Tuning a nanobody against a bacteriocin immunity protein

How can a binder grip a surface where small nonpolar side chains and exposed backbone lie beside a cluster of mixed charges? This largely helical site on a bacteriocin immunity protein from Lacticaseibacillus poses that problem. All structures and binding effects here are model predictions, not experimental findings.

Target sequence: MKRKESVLSQLPALIADPTTTGPELEILKHAEERRQKGNNEEGIAYEIRTGLQPLAIGQKLSPKVVDFLTQVASQYLGMGNRGNIIF

Starting nanobody: EVQLVESGGGLVQPGGSLTLSCAASGSISGIDLMAWYRQAPGKKRELVAGILDDRVEIYMDSVKGRFTISRDNAKNSVYLQMNSLRAEDTAVYYCTARTLLPGTDGFYAYWGQGTLVTVSS

Modelled complex:
């Protein structure tokens, strides 16, 4: 059976994860609230990338959030087409 | 300090229902997440459901629509209603409460002792 889950389905687990930091949590929980309201996933992905980017630049992202952001960028923001400048 | 006591586990047939309860003693001030985790034999502990900031319910996908988390602030308790139980739901279920550590970006989590749920035909 082909899996059809969104990358954003990882949000609940990341929000609850003890390695997620307070600054990361604020961005992730707002994204999850939008997801529960049925907001457009591409728009949510953009919000996640934009909100986490200052932490990424400062090398403050936790490892699981780094992996998550990489998946989000690849799936929603064109990074999978060698658009890595957009990150 | 917070102490968490789980109850409600037991043996149930597939398709059955159970309600897990978790009573918190002590101050729950500063708790931003109350949640249930579970651990099956040979597997890592995984999130089942949680209540974030007393309003946002979060669920792992495999239980969404079958499990409902709720909180009774007057009783300092959180509940997990588990319906349509399946064999893969067999696990020890743990209640947890999380608070931000003062002066850090980190969290501290209180854990209960666990309650066993067995779903067997």
């Amino acid at each position: 059976m082909k899996r059809k889950e969104s990358v954003l389905s990882q949000l609940p687990a990341l929000i609850a994860d003890p390695t997620t930091t307070g600054p990361e949590l604020e961005i992730l929980k707002h994204a999850e609230e939008r997801r529960q309201k049925g907001n457009n996933e591409e728009g949510i992905a953009y919000e996640i990338r934009t909100g986490l980017q200052p932490l990424a630049i400062g090398q403050k992202l936790s490892p699981k959030v780094v992996d998550f952001l990489t998946q989000v960028a690849s799936q929603y923001l064109g990074m999978g087409n060698r658009g890595n400048i957009i990150f | 300090e917070v102490q968490l006591v789980e109850s409600g586990g037991g043996l149930v047939q597939p398709g059955g229902s159970l309600t897990l309860s978790c009573a918190a003693s002590g101050s729950i001030s500063g708790i931003d997440l109350m949640a249930w985790y579970r651990q099956a034999p040979g597997k890592k502990r995984e999130l089942v459901a949680g209540i974030l900031d007393d309003r946002v319910e979060i669920y792992m996908d495999s239980v969404k629509g079958r499990f409902t988390i709720s909180r009774d602030n007057a009783k300092n308790s959180v509940y997990l209603q588990m319906n349509s139980l399946r064999a893969e739901d067999t696990a020890v279920y743990y209640c947890t409460a999380r608070t931000l550590l003062p002066g850090t970006d980190g969290f501290y989590a209180y854990w209960g002792q666990g309650t066993l749920v067995t779903v067997s035909s």

Numbering runs sequentially along each chain, and residues belong to the binder unless labelled as the target's. Each candidate modifies the running best, initially the starting nanobody, in its binding loops: CDR1, CDR2 and CDR3.

Phe107 in CDR3 rests against target Thr20, Thr21, Gly22 and Leu25. What does Phe107→Leu do?

Prediction: Affinity is lower, and no reliable pose emerges. Leucine probably covers this stretch less fully than a broad ring.

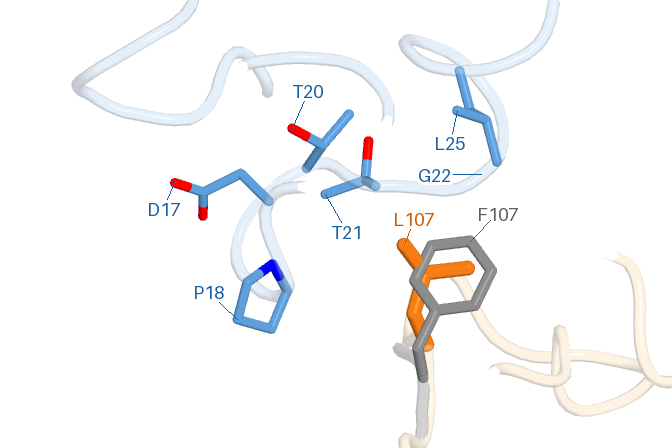
Phe107→Leu near target Thr20, Thr21, Gly22 and Leu25, with the old side chain gray, the new one orange and target residues blue. The close-ups each come from a single predicted structure, whose polar contacts are dashed; the text counts only contacts that most of the models share.

The backbone of Glu57 in CDR2 hydrogen-bonds to target Gln36. How does Glu57→Asn fare?

Prediction: The calculation disfavors it and leaves its placement uncertain. Asparagine has the same backbone, so that bond does not explain the result.

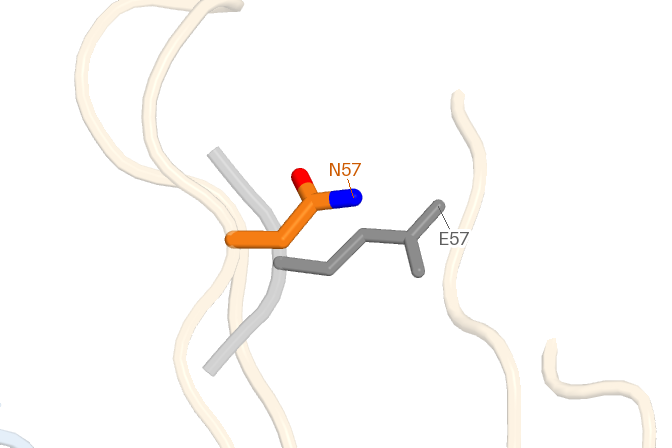
Glu57→Asn, with no target residue near enough to draw.

Asp105 in CDR3 touches target Thr21 and Pro23 and shares a backbone-to-backbone hydrogen bond with target Gly22. What follows from Asp105→Ser?

Prediction: The candidate is inferior by the score, with no dependable pose. Aspartate may help shape the loop for that bond.

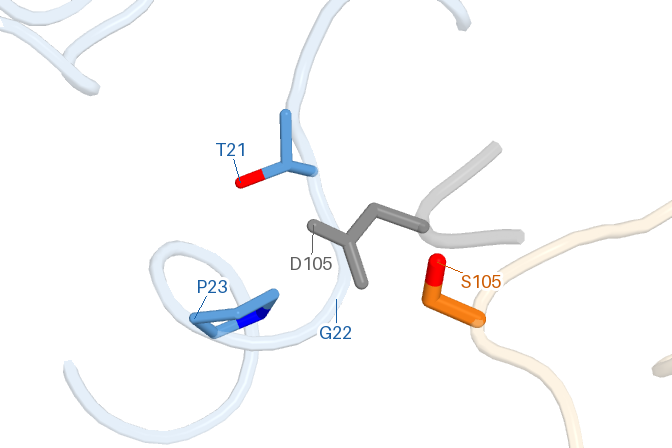
Asp105→Ser overlaid on the earlier pose, with target Thr21, Gly22 and Pro23.

What about Glu57→Tyr, which puts a ring on the residue whose backbone bonds to target Gln36?

Prediction: The effect is negative. The complex cannot be modelled with confidence, so the cause stays unclear.

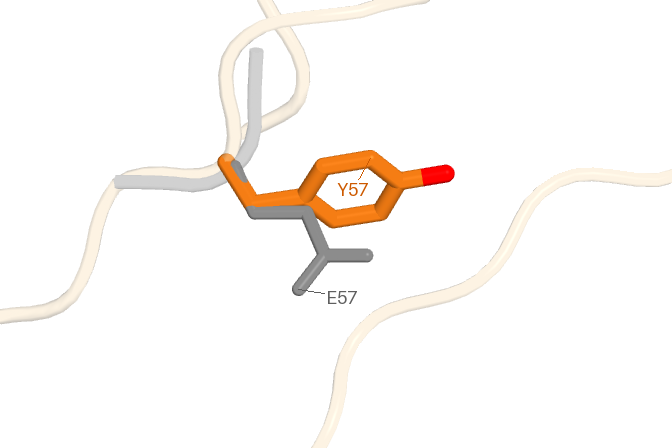
Glu57→Tyr, with no target residue within drawing range.

Leu52 in CDR2 lies against target Ile15 and Lys29. How does Leu52→Glu compare?

Prediction: Weaker binding is expected, and the pose is unresolved. Glutamate could pair with lysine, but burying a charge beside isoleucine likely costs more.

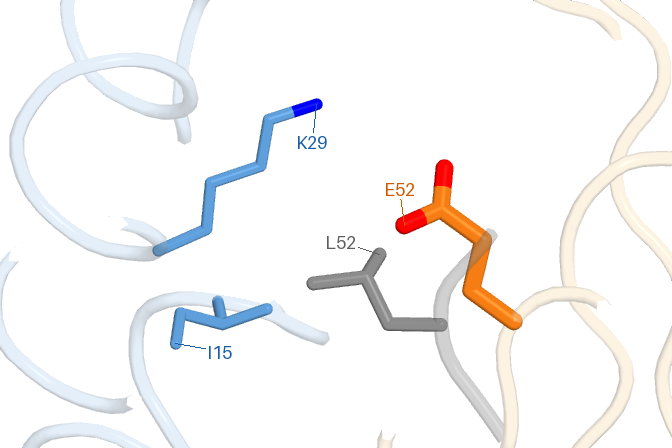
Leu52→Glu superimposed on the earlier pose, with target Ile15 and Lys29.

Leu100 in CDR3 has no lasting contact with the target. What happens with Leu100→Arg?

Prediction: Computed affinity is far higher, and this becomes the running best. Arg100 only grazes target Gly22, too little to explain the gain. Replacing an exposed greasy side chain with a charged one may suit the loop.

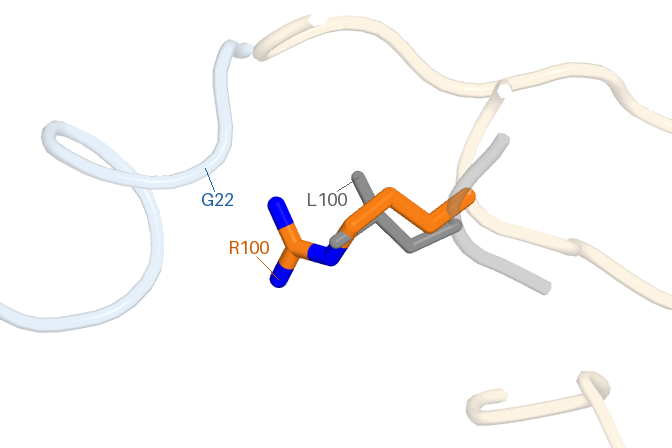
Leu100→Arg beside target Gly22.

Arg98 in CDR3 hydrogen-bonds to the backbone of target Ile15. With Arg100 in place, what does Arg98→Ala do?

Prediction: The effect is strongly negative, and no trustworthy pose remains. Alanine's side chain cannot donate a bond to a backbone carbonyl, so an anchor is probably lost.

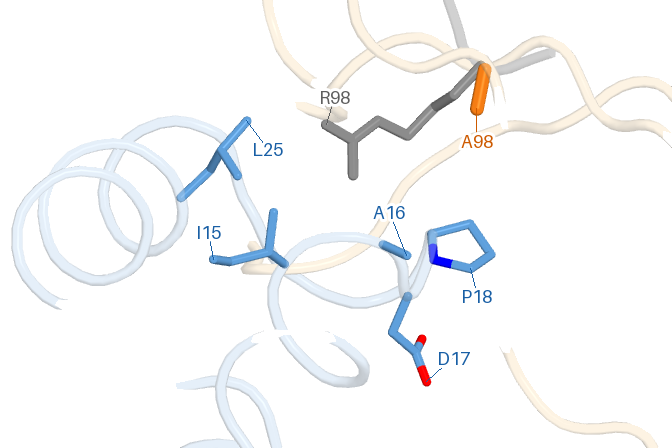
Arg98→Ala overlaid on the earlier pose, with target Ile15 through Pro18 and Leu25.

Val56 in CDR2 touches target Glu33 in the running best. How does Val56→Met fare?

Prediction: The candidate is superior by the score and is carried forward. Met56 contacts both Glu32 and Glu33 of the target, suggesting that a longer, flexible chain lies better along their carbon stems.

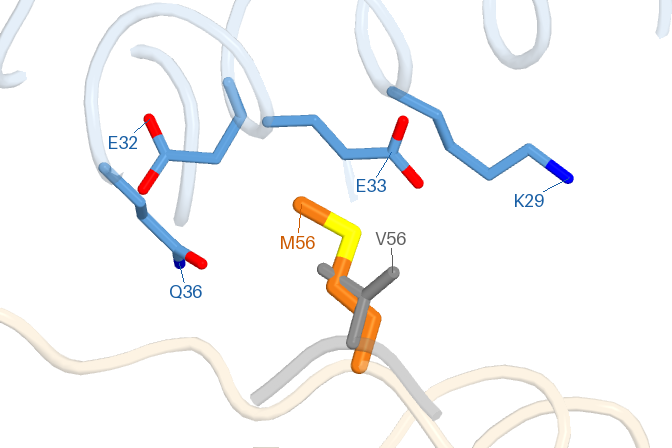
Val56→Met with target Lys29, Glu32, Glu33 and Gln36.

Arg55 in CDR2 forms a salt bridge with target Glu33, while Phe107 now also reaches target Pro18. What do Arg55→Trp and Phe107→Ser do together?

Prediction: The pair is disfavored. Trp55 leans on target Glu33 without pairing charges, and Ser107 trades the ring's packing for a hydrogen bond to the backbone of target Pro18. Either edit could be responsible.

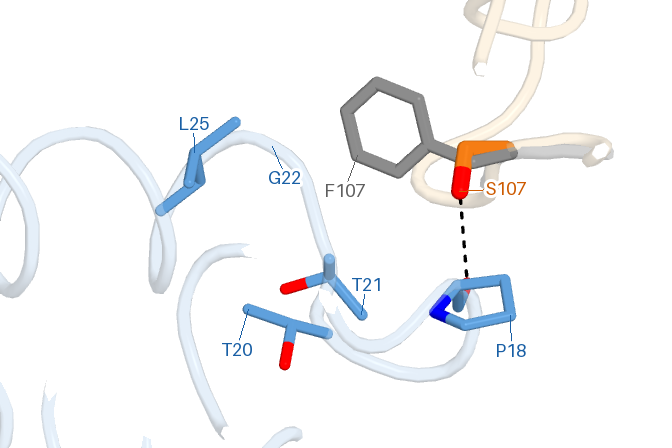
Phe107→Ser with target Pro18, Thr20, Thr21, Gly22 and Leu25.

Leu33 in CDR1 sits against target Ala16, and Arg100 brushes target Gly22. What comes of Leu33→Phe with Arg100→Ala?

Prediction: Modelled affinity is far lower. Phe33 still meets target Ala16, while Ala100 makes no persistent contact. Losing the helpful arginine is a plausible cause, though the bulkier ring may contribute.

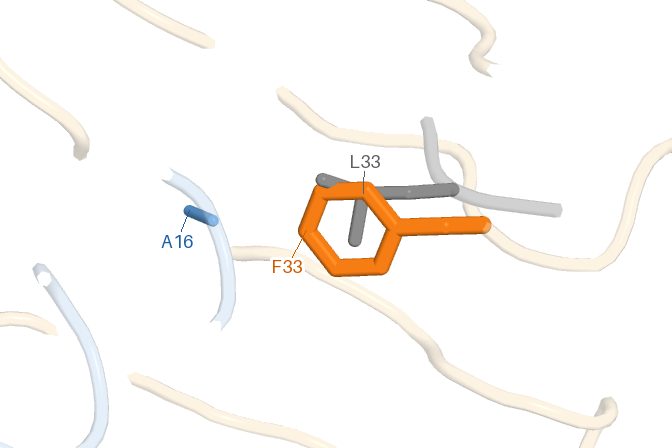
Leu33→Phe beside target Ala16.

Arg55 pairs with target Glu33, whereas Leu101 in CDR3 has no stable target partner. How do Arg55→Gly and Leu101→Ile fare?

Prediction: This candidate is predicted to bind more tightly, and both edits join the running best. Neither new residue holds a target contact, but Asp54 replaces Asp53 in a salt bridge with target Lys29, which Met56 now also touches. Glycine may let CDR2 settle differently, although neither edit is tested alone.

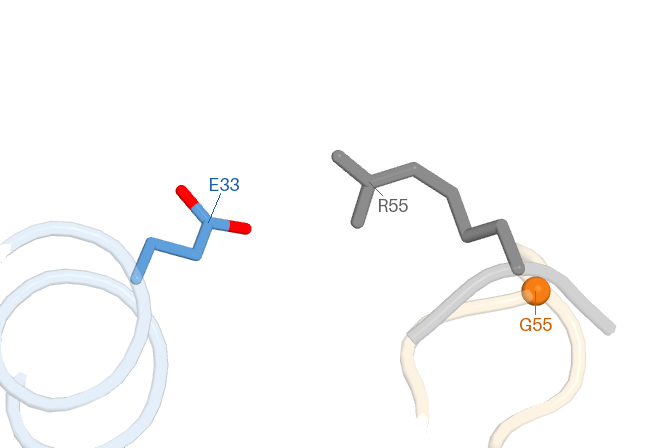
Arg55→Gly beside target Glu33.

Ile58 in CDR2 nestles against target Pro12 and Ile15. What does Ile58→His do?

Prediction: The effect is negative. Histidine keeps both contacts, so its polar, flat ring is probably a poorer match for this nonpolar patch.

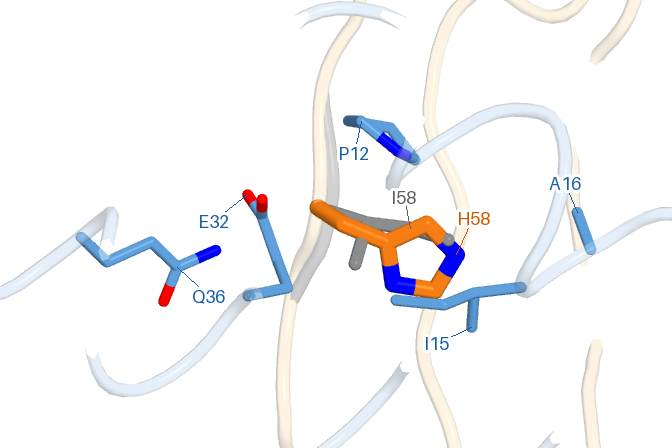
Ile58→His with target Pro12, Ile15, Ala16, Glu32 and Gln36.

Ile58 covers that patch, while Asp105 bonds to target Gly22 and touches target Pro23. What if Ile58→Ala accompanies Asp105→Ser?

Prediction: The candidate is far inferior by the score. Ala58 reaches only target Pro12, and Ser105 merely skims target Gly22 and Pro23. Framework Asp61 loses a salt bridge with target Arg35, and Phe107 loses target Pro18 and Thr20, suggesting a general loosening.

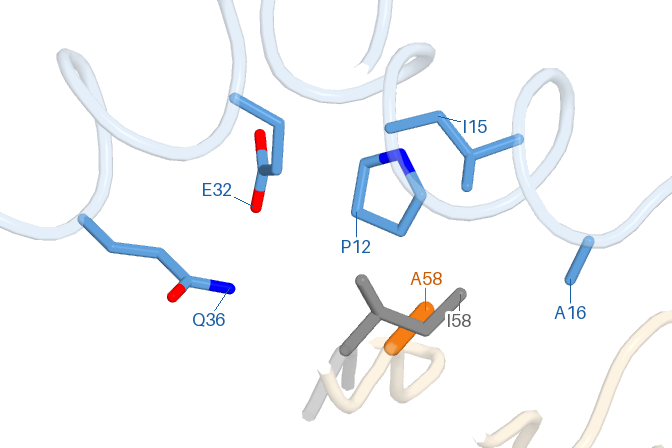
Ile58→Ala with target Pro12, Ile15, Ala16, Glu32 and Gln36.

How does Ile58→Tyr fare, with a larger side chain facing target Pro12 and Ile15?

Prediction: The calculation strongly disfavors it. Tyr58 keeps both contacts and adds target Glu32, but Leu52 parts from target Ile15 and Met56 from target Lys29. The ring appears to gain its contact at its neighbors' expense.

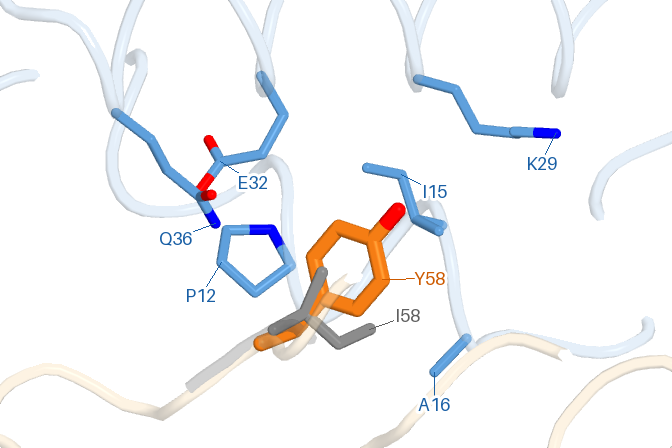
Ile58→Tyr with target Pro12, Ile15, Lys29 and Glu32.

What does Ile58→Ala do by itself at the same patch?

Prediction: Computed affinity is lower. Ala58 retains target Pro12 but misses target Ile15, probably leaving a gap. The drop is smaller than with Asp105→Ser included, implying that the serine carries its own cost.

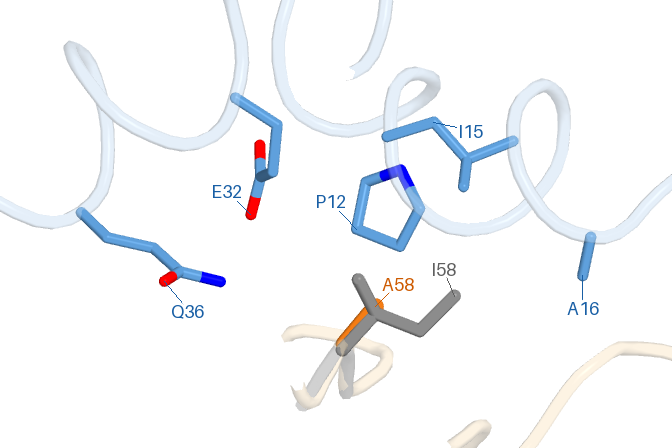
Ile58→Ala near target Pro12, Ile15 and Ala16.

Glu57 still bonds through its backbone to target Gln36. What follows from the charge reversal Glu57→Lys?

Prediction: Modelled affinity is essentially unchanged, and the running best keeps glutamate. Lys57 preserves the bond, so the sign of the charge seems unimportant. A long, flexible side chain may suit this position, though asparagine and tyrosine were tried in an earlier design.

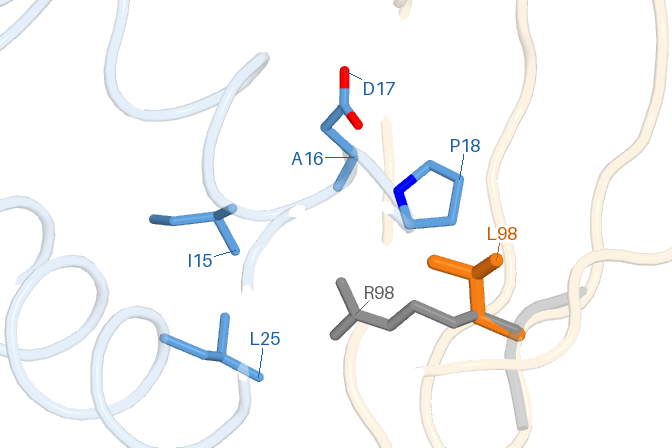
Glu57→Lys, with no target residue close enough to show.

Asp54 in CDR2 pairs with target Lys29 near the like-charged target Glu33, and Arg98 bonds to the backbone of target Ile15. What do Asp54→Asn and Arg98→Leu do?

Prediction: Much weaker binding is expected, with no settled pose. Asparagine lacks the charge for a salt bridge and leucine lacks a side-chain donor, so both edits may contribute.

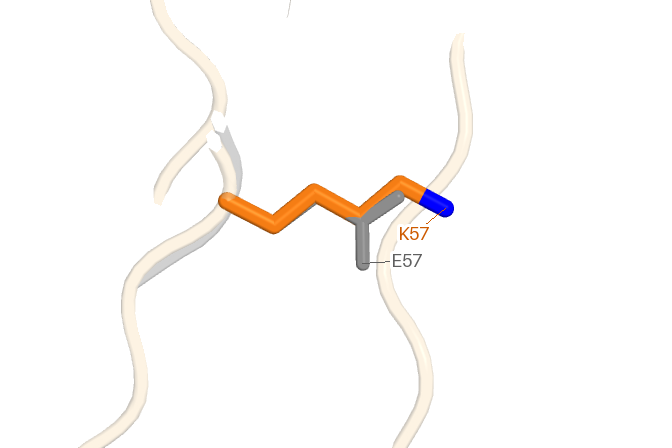
Arg98→Leu overlaid on the earlier pose, with target Ile15 through Pro18 and Leu25.

Met56 lies along target Lys29, Glu32 and Glu33, while Arg98 holds the backbone of target Ile15. How do Met56→Trp and Arg98→Met fare?

Prediction: The effect is strongly negative, and the binder cannot be placed reliably. This fits the other replacements of Arg98, but tryptophan's bulk could also interfere.

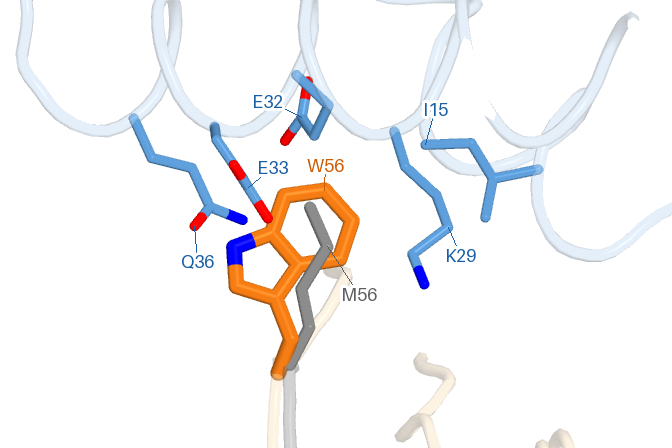
Met56→Trp superimposed on the earlier pose, with target Lys29, Glu32 and Glu33.

The overall best design carries Arg55→Gly, Val56→Met, Leu100→Arg and Leu101→Ile. It is far superior to the start by the score, and its interface is modelled with confidence.

Final sequence: EVQLVESGGGLVQPGGSLTLSCAASGSISGIDLMAWYRQAPGKKRELVAGILDDGMEIYMDSVKGRFTISRDNAKNSVYLQMNSLRAEDTAVYYCTARTRIPGTDGFYAYWGQGTLVTVSS

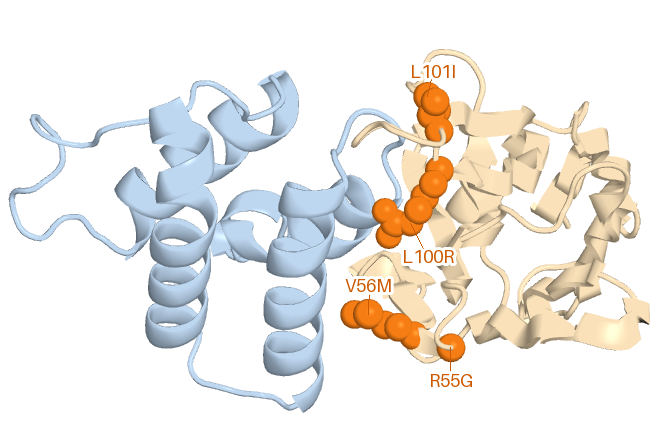
The whole final complex, with the target pale blue, the binder pale orange and side chains that differ from the start as orange spheres.

The predictions favor nonpolar side chains over target Pro12, Ile15 and Ala16, supplied by Leu33, framework Leu47, Leu52 and Ile58. Fit matters at position 58, where isoleucine outranks smaller, larger and more polar replacements. In CDR3, they favor Arg98 bonding to the target backbone, aspartate at 105, an aromatic ring at 107 across the target's loop, and arginine at 100 despite its scant contact.

At the target's charged helix, the favored design has flexible Met56 along the side chains, with Asp54 and Asp61 pairing with target Lys29 and Arg35, respectively. Gly55 with Ile101 is preferred even at the price of a salt bridge. The calculations argue against replacing Arg98, shrinking Phe107 or Asp105, putting glutamate at 52, or placing asparagine or tyrosine at 57.